Client: How can a binder cover a greasy, helical surface while accommodating the charged side chains around its rim? My target is a gag protein from Colletotrichum truncatum, possibly just one domain of it.

Target sequence: MERPKRPEIYDHPKTGKAEVLNEDADYETRAQALEELSAANLALYKERRSEYMERSKTHEAFLKGIRVLEDWVRDTVSTSLLKSCCTADRALDRWVYALKERVGITTRERRTAASEAYKRALQIPERKRLATKKELEE

Starting minibinder, 74 residues: DSSEKKSEPKSAMLNIIKYVKEELRRKKGDSSEEIDEELDEAEEAINSISSSSPSEMLIIMLDILEFLIDLIRQ

The predicted pose of the binder on its target:
């Protein structure tokens, strides 16, 4: 996903209706400071700025999440898989495909496997529960 | 922050899914119920992962990541 584009004051005309935003190519008709915006265009700028701030925050959390997963994958896979699948010249999106080729899981089976793993996780086998701390100590 | 490493990959995946949900809704402007259900199922799978099976967790995470990557690249 691409980084959200930061709205700039000069994306708005000095005067006019709020919906006349990017039709002016002339730099001299665009605002260079907040004080030059009409009330309507100031409100639109503030709205766009607020939306940008929220999208930027979510995008940064996404990028951090990618880095956390890259670190986790590197800490989890074997040294052999690390050298062959998780090379430094690649990123998580290429690592995922390379690792799945080694385990033989197809893209078509992925949706089914995730759904089945979820169902299995909810239906923890009774025999695992019987191997409790209490039973092991008897 | 200094949270334990054991929970960070789950949290990272949930943040990625949240981002994908928000970006898909923004770009499409309509409800894709089938995709939304698949994303919800992925979140539930993440939240249900047992901490006792690192290899099972890896397989589940790889499956979900491939789905998200394919979805983003559309």
């Amino acid at each position: 996903m691409e980084r959200p584009k930061r709205p700039e004051i000069y994306d708005h005309p000095k005067t006019g209706k709020a919906e006349v935003l990017n039709e002016d190519a002339d730099y001299e008709t665009r605002a260079q400071a907040l004080e030059e915006l009409s009330a309507a265009n100031l409100a639109l700028y503030k709205e766009r700025r607020s939306e940008y701030m929220e999208r930027s925050k979510t995008h940064e959390a996404f990028l951090k999440g990618i880095r956390v997963l890259e670190d986790w994958v590197r800490d989890t896979v074997s040294t052999s898989l690390l050298k062959s699948c998780c090379t430094a010249d690649r990123a998580l999106d290429r690592w995922v495909y390379a690792l799945k080729e080694r385990v033989g899981i197809t893209t078509r089976e992925r949706r089914t496997a995730a759904s089945e793993a979820y169902k299995r996780a909810l239906q923890i086998p009774e025999r695992k529960r019987l191997a409790t701390k209490k039973e092991l100590e008897e | 922050d200094s949270s334990e490493k054991k929970s960070e990959p789950k949290s990272a995946m949930l943040n990625i899914i949240k981002y994908v949900k928000e970006e898909l809704r923004r770009k499409k402007g309509d409800s894709s119920e089938e995709i939304d259900e698949e994303l919800d199922e992925a979140e539930e799978a993440i939240n249900s992962i047992s901490s006792s099976s690192p290899s099972e967790m890896l397989i589940i995470m790889l499956d979900i990541l491939e789905f998200l990557i394919d979805l983003i690249r559309q």

Consultant: Your binder uses its first and third helices. Helix 1 lies along the target's Thr58, Phe62 and Leu69, while helix 3 covers its Trp72, Val96 and Tyr97 and forms salt bridges with its Asp93 and Lys100. All structures and binding outcomes here are computed rather than measured. Each variant is built on, and compared with, the best design so far, the incumbent.

Client: Does Tyr19Lys in the binder weaken or strengthen binding?

Consultant: Neither; predicted binding is steady, and the starting design stays. On helix 1, tyrosine hydrogen-bonds to target His59. Lysine loses that contact in a shifted pose but still rests against target Met1, Thr58 and Phe62, so its long carbon chain may stand in for the ring.

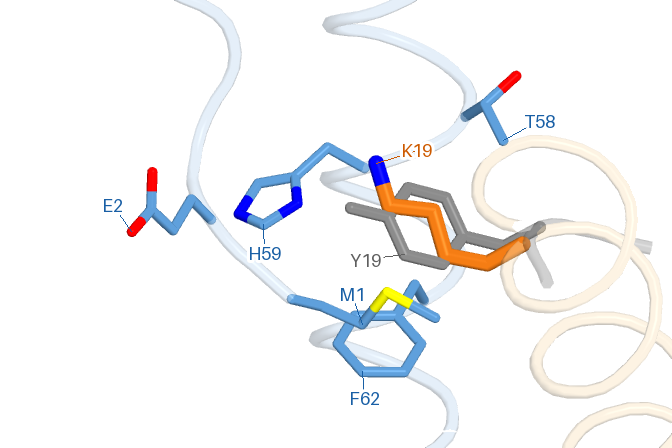
Tyr19Lys beside target Met1, Thr58, His59 and Phe62, with the old side chain gray, the new one orange and target residues blue. The close-ups each come from a single predicted structure, whose polar contacts are dashed; the text counts only contacts that most of the models share.

Client: Does Ile69Lys weaken the interaction?

Consultant: Yes, it greatly weakens the predicted interaction and is dropped. Isoleucine on helix 3 sits against target Asp93, Val96 and Tyr97, whereas lysine only grazes Asp93. The binder shifts and loses packing elsewhere too. A charge is probably costly in this largely nonpolar spot, even with an aspartate nearby.

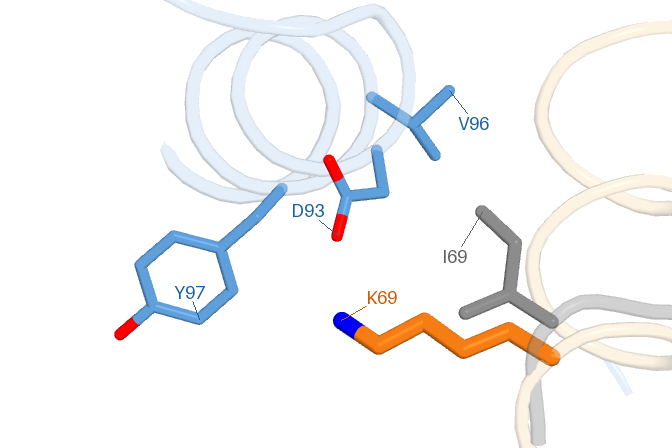
Ile69Lys with target Asp93, Val96 and Tyr97.

Client: Explain briefly how Tyr19Arg, Phe67Asn and Asp70Glu together change binding.

Consultant: They leave predicted binding as is, and none is kept. Binder Arg19 retains target Thr58 and Phe62 but not Met1 or His59. On helix 3, Glu70 gives up the hydrogen bond to target Tyr97, and position 67 has no lasting contact either way. As the pose moves, salt bridges to target Arg55 and Asp93 disappear and binder Lys18 meets target Thr58. These polar links seem dispensable or easily offset.

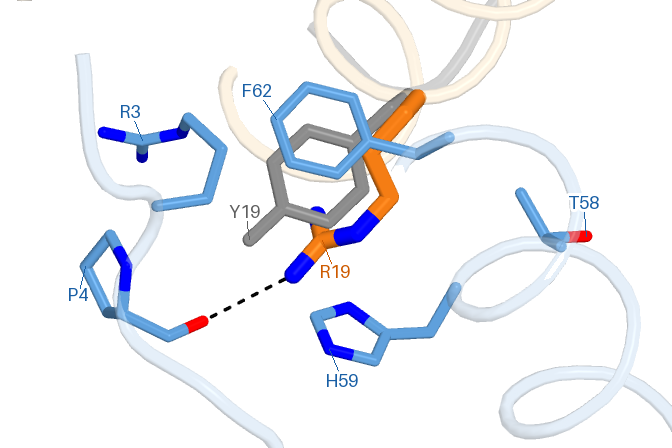
Tyr19Arg near target Thr58, His59 and Phe62, with the old binder overlaid on the new pose.

Client: True or false: Ile16Met, Tyr19Met and Arg73Tyr make a weaker binder.

Consultant: False; modelled binding barely shifts, and the incumbent stands. On helix 1, Met16 keeps target Phe62 and Ile66 but loses Gly65 and Leu69, while Met19 trades target Met1 and His59 for Ala61. On helix 3, Tyr73 leans on target Asp93 in place of a salt bridge. The repositioned binder makes new contacts with target Val77 and Phe62, which may balance its losses.

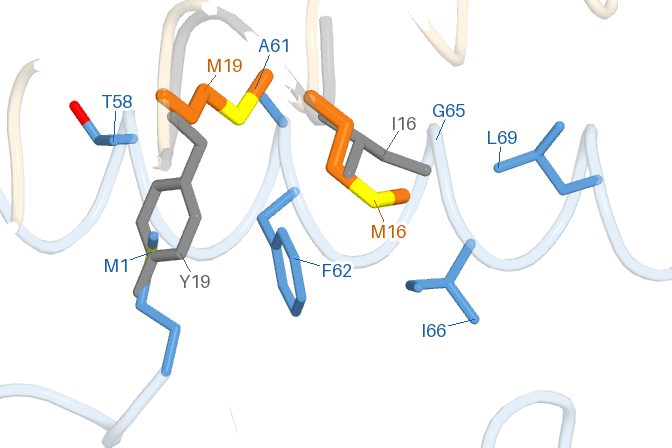
Tyr19Met and Ile16Met among target Thr58, Ala61, Phe62, Ile66 and Leu69.

Client: Does Tyr19Phe improve recognition of the target?

Consultant: No; predicted recognition is unaffected, so tyrosine stays. The pose adjusts, but phenylalanine touches the same target residues without the hydrogen bond to His59. That suggests the hydroxyl adds little.

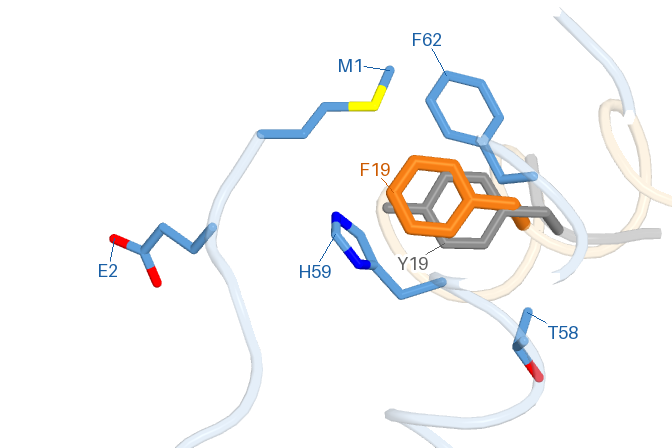
Tyr19Phe with target Met1, Thr58, His59 and Phe62.

Client: Does Arg26Asp weaken or strengthen binding?

Consultant: Neither; computed binding holds level, and the incumbent remains. Arg26 on helix 1 lies close to the like-charged target Arg55, and aspartate turns that pairing into a salt bridge. However, the pose shifts and binder Glu23 loses its own bridge to that arginine, so one pair may simply replace another.

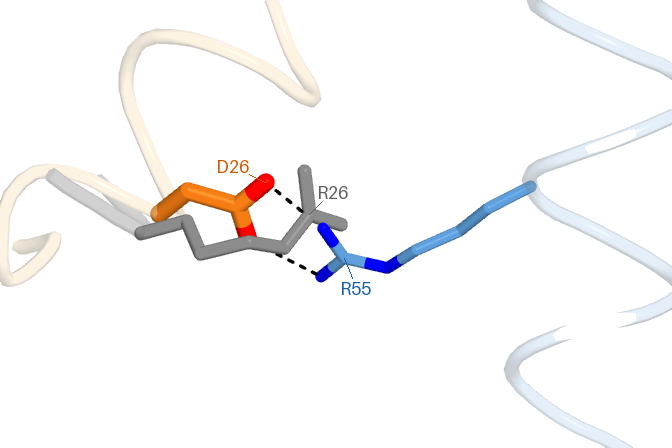
Arg26Asp with target Arg55.

Client: Does Ile69Phe weaken the interaction?

Consultant: No, the predicted interaction tightens, and this variant becomes the incumbent. Phenylalanine keeps isoleucine's contacts with target Asp93, Val96 and Tyr97 and also reaches Ile66 and Leu92. The larger ring probably fills hydrophobic space that was left open. The gain comes despite a shift in pose and the loss of binder Arg73's salt bridge to target Asp93.

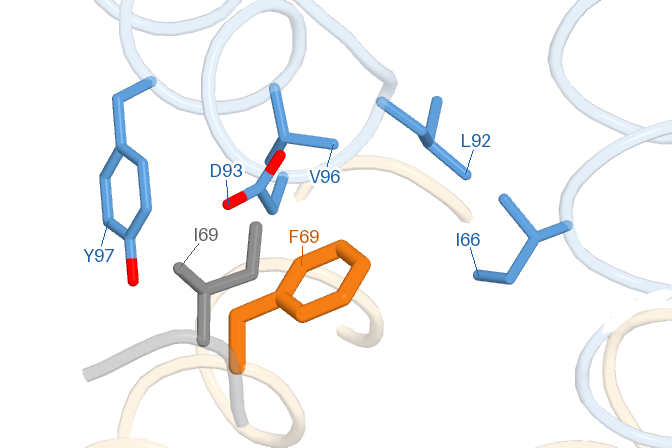
Ile69Phe among target Ile66, Leu92, Asp93, Val96 and Tyr97.

Client: How do Pro9Val, Ser50Pro and Pro54Ser change binding?

Consultant: They leave expected binding where it is and are not adopted. On helix 1, Val9 adds target Leu69 to proline's contact with Trp72, which binder Lys5 now meets too. Position 50 on helix 2 has no stable contact, and position 54 on helix 3 still only brushes target Trp72 and Thr76. The added packing brings no evident benefit in this combination.

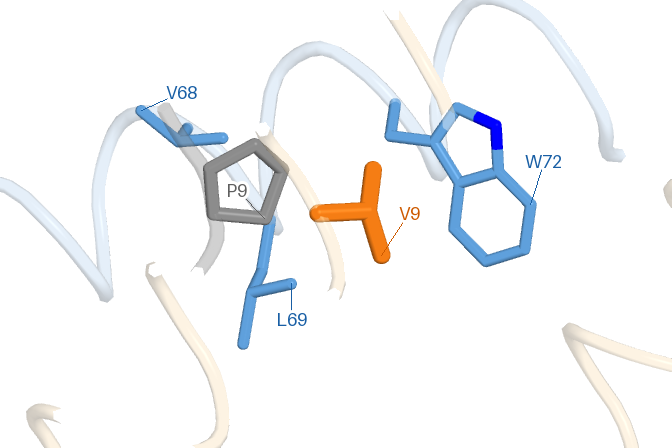
Pro9Val with target Val68, Leu69 and Trp72.

Client: True or false: Glu44Asp, Ser52Glu and Phe69Leu make a weaker binder.

Consultant: True, it is predicted to become weaker, so the incumbent stays. Binder positions 44, on helix 2, and 52, in a loop, have no persistent target contact before or after. Leucine at 69 keeps only target Asp93, losing Ile66, Leu92, Val96 and Tyr97. That is the likeliest cause, though this variant cannot separate the substitutions.

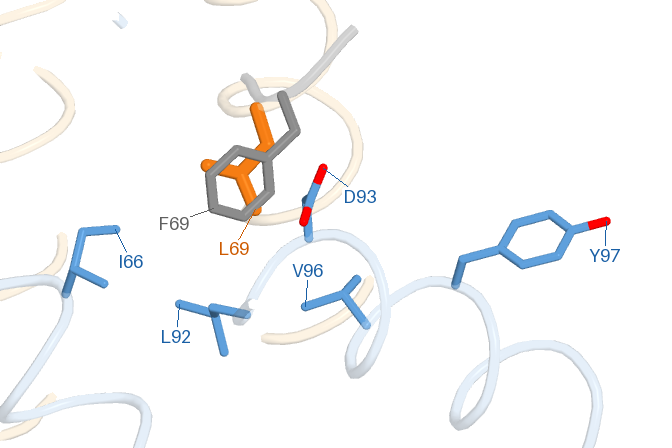
Phe69Leu among target Ile66, Leu92, Asp93, Val96 and Tyr97.

Client: Does Glu56Gln confer improved recognition?

Consultant: No; modelled recognition is unchanged, and glutamate stays. This helix 3 position goes from no regular contact to a glancing one with target Ala117, probably too peripheral for its charge to matter.

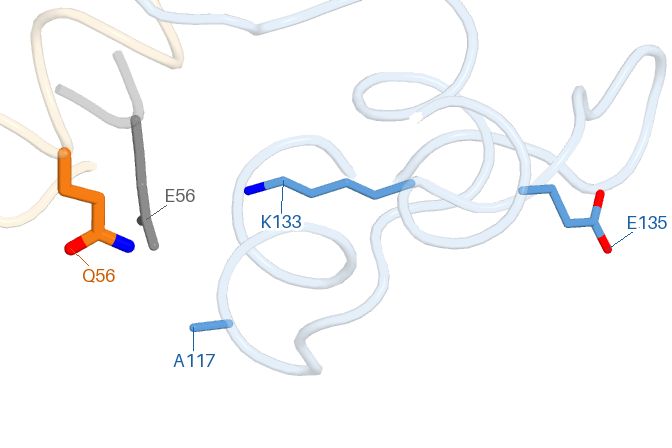
Glu56Gln with target Ala117, Lys133 and Glu135.

Client: Do Glu8Met, Ile16Tyr and Glu22Asn weaken or strengthen binding?

Consultant: They sharply weaken predicted binding and are discarded. All lie on helix 1. Tyr16 keeps target Phe62 but loses Ile66, Asn22 loses the hydrogen bond to target Thr58, and position 8 swaps a faint touch on target Val68 for one on Trp72. Binder Phe69 also parts from target Ile66 and Tyr97. A bulky, polar tyrosine may disrupt the shared hydrophobic core, but its effect is not isolated.

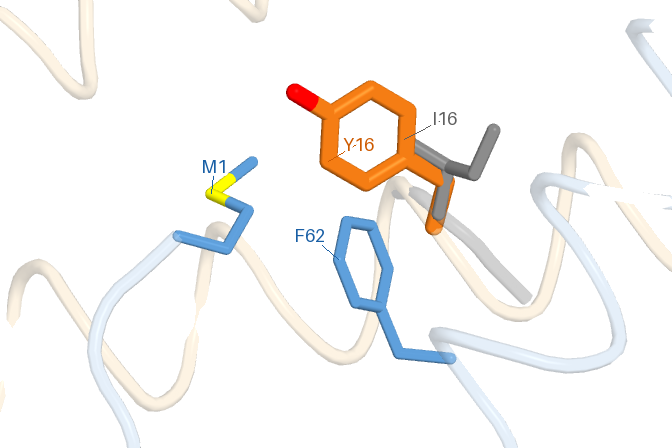
Ile16Tyr near target Met1 and Phe62, with the old binder overlaid on the new pose.

Client: Do Pro9Val, Tyr19Lys and Ile72Leu weaken the interaction?

Consultant: No, the computed interaction tightens, and all three join Phe69 in the new incumbent. Binder Val9 again adds target Leu69. Lys19 lies against target Met1, Thr58 and Phe62 and hydrogen-bonds to His59, which the outgoing tyrosine only touches. Leu72 on helix 3 keeps isoleucine's contacts with target Met1 and Phe62. Elsewhere, binder Lys18 and Glu22 gain packing against target Thr58 and Arg55, respectively.

Tyr19Lys alone and Pro9Val in other company are neutral in earlier variants, and Ile72Leu never appears alone, so the credit belongs to the combination.

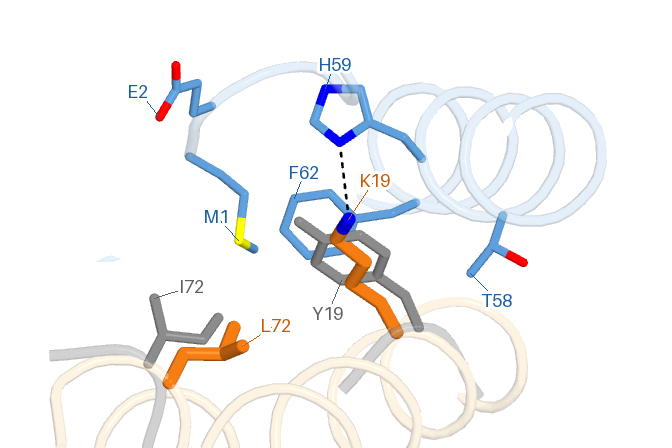
Tyr19Lys and Ile72Leu with target Met1, Thr58, His59 and Phe62.

Client: Explain briefly how Glu8Arg, Ser11Asp and Lys18Ala change binding.

Consultant: They leave predicted binding as is and are not carried forward. Along helix 1, position 8 skims target Val68 with either charge, and position 11 has no settled partner. Ala18 gives up most of lysine's contact with target Thr58, which therefore seems of little value.

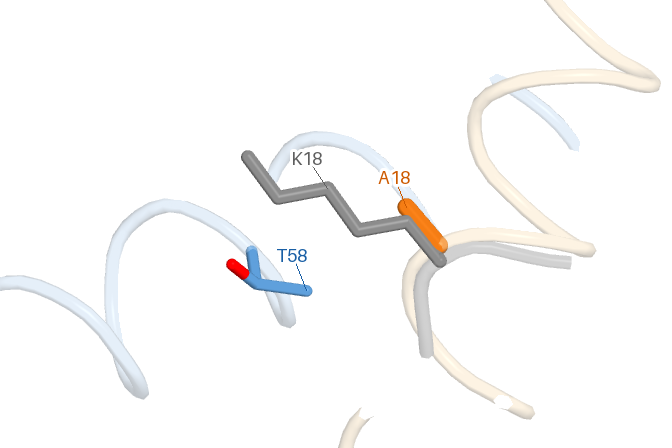
Lys18Ala with target Thr58.

Client: True or false: Glu22Gln makes a weaker binder.

Consultant: False; its expected binding hardly moves, and glutamate stays. Glutamine keeps the packing against target Arg55 and Thr58 and adds a hydrogen bond to the latter. The shifted pose gains contacts with target His59 and Tyr97 but separates binder Leu65 from target Leu92, perhaps an even exchange.

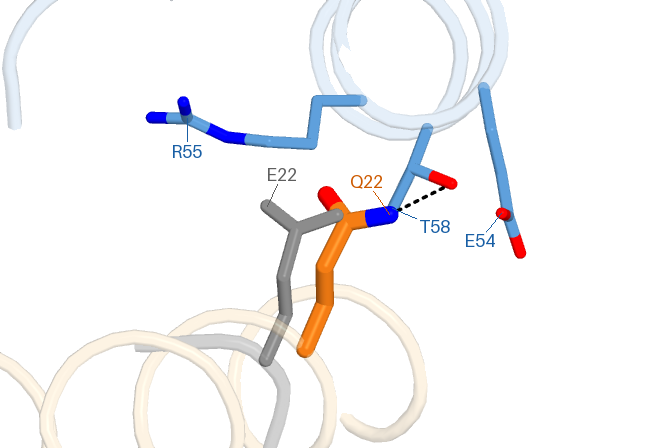
Glu22Gln with target Glu54, Arg55 and Thr58.

Client: Does Arg26Tyr improve recognition?

Consultant: No; predicted recognition is about the same, so the incumbent holds. Tyrosine still lies against target Arg55, now without charge repulsion, and hydrogen-bonds to target Glu51. Binder Glu22 also gains a salt bridge to that arginine. The contacts alone do not explain the flat result, though water may compete for such polar partners.

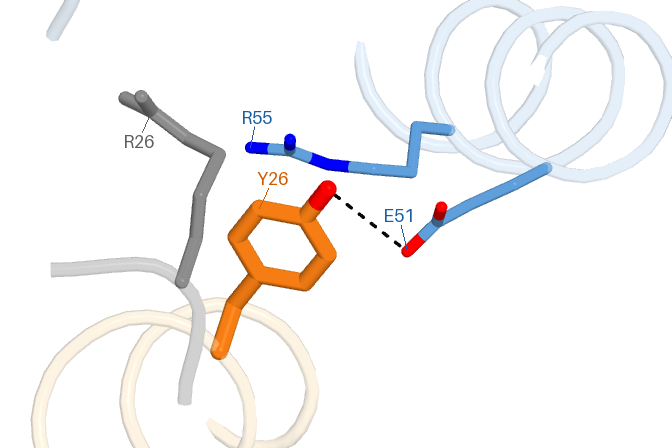
Arg26Tyr with target Glu51 and Arg55.

Client: Do Arg26Tyr, Leu58Ile and Phe69Ser weaken or strengthen binding?

Consultant: They weaken modelled binding severely and are dropped. Binder Tyr26 again bonds to target Glu51, and Ile58 on helix 3 keeps target Trp72 while trading Val77 for Thr76. Binder Ser69 loses the ring's packing and scarcely reaches target Asp93 and Tyr97. Since Arg26Tyr alone is neutral, the vacated hydrophobic space is the likely cause, although Leu58Ile may contribute.

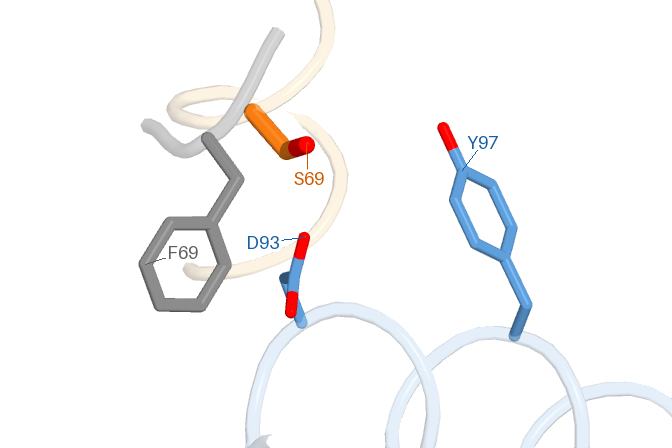
Phe69Ser near target Asp93 and Tyr97, with the old binder overlaid on the new pose.

Client: Which design comes out best overall?

Consultant: The one carrying Pro9Val, Tyr19Lys, Ile69Phe and Ile72Leu. It is predicted to bind better than the starting design, and its interface is modelled with confidence.

Final sequence: DSSEKKSEVKSAMLNIIKKVKEELRRKKGDSSEEIDEELDEAEEAINSISSSSPSEMLIIMLDILEFLFDLLRQ

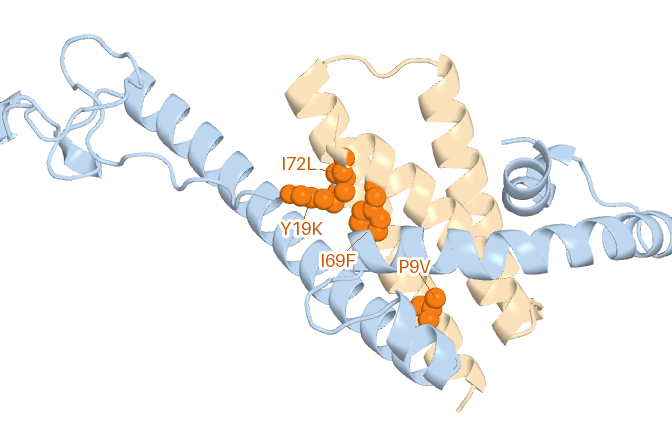
The whole final complex, with the target pale blue, the binder pale orange and side chains that differ from the start as orange spheres.

Client: So what does this target want from a binder?

Consultant: The predictions favor well-fitted hydrophobic packing, most clearly phenylalanine at binder position 69, reaching target Ile66, Leu92, Val96 and Tyr97. Binder position 16 suits isoleucine and appears to tolerate methionine. The binder's Ala12, Met13, Met57, Leu58, Met61, Leu62 and Leu65 complete the nonpolar face, and its Asp63 and Glu66 pair with target Lys100, though none of these is tested alone. Binder Val9, Lys19 and Leu72 are favored as a set, while position 19 accepts a range of long or aromatic side chains that maintain contact with target Thr58 and Phe62.

Extra polar bonds from binder positions 22 and 26 bring no predicted gain. The predictions argue against lysine at binder position 69 and, on the less direct evidence of combined substitutions, against serine or leucine there and tyrosine at position 16.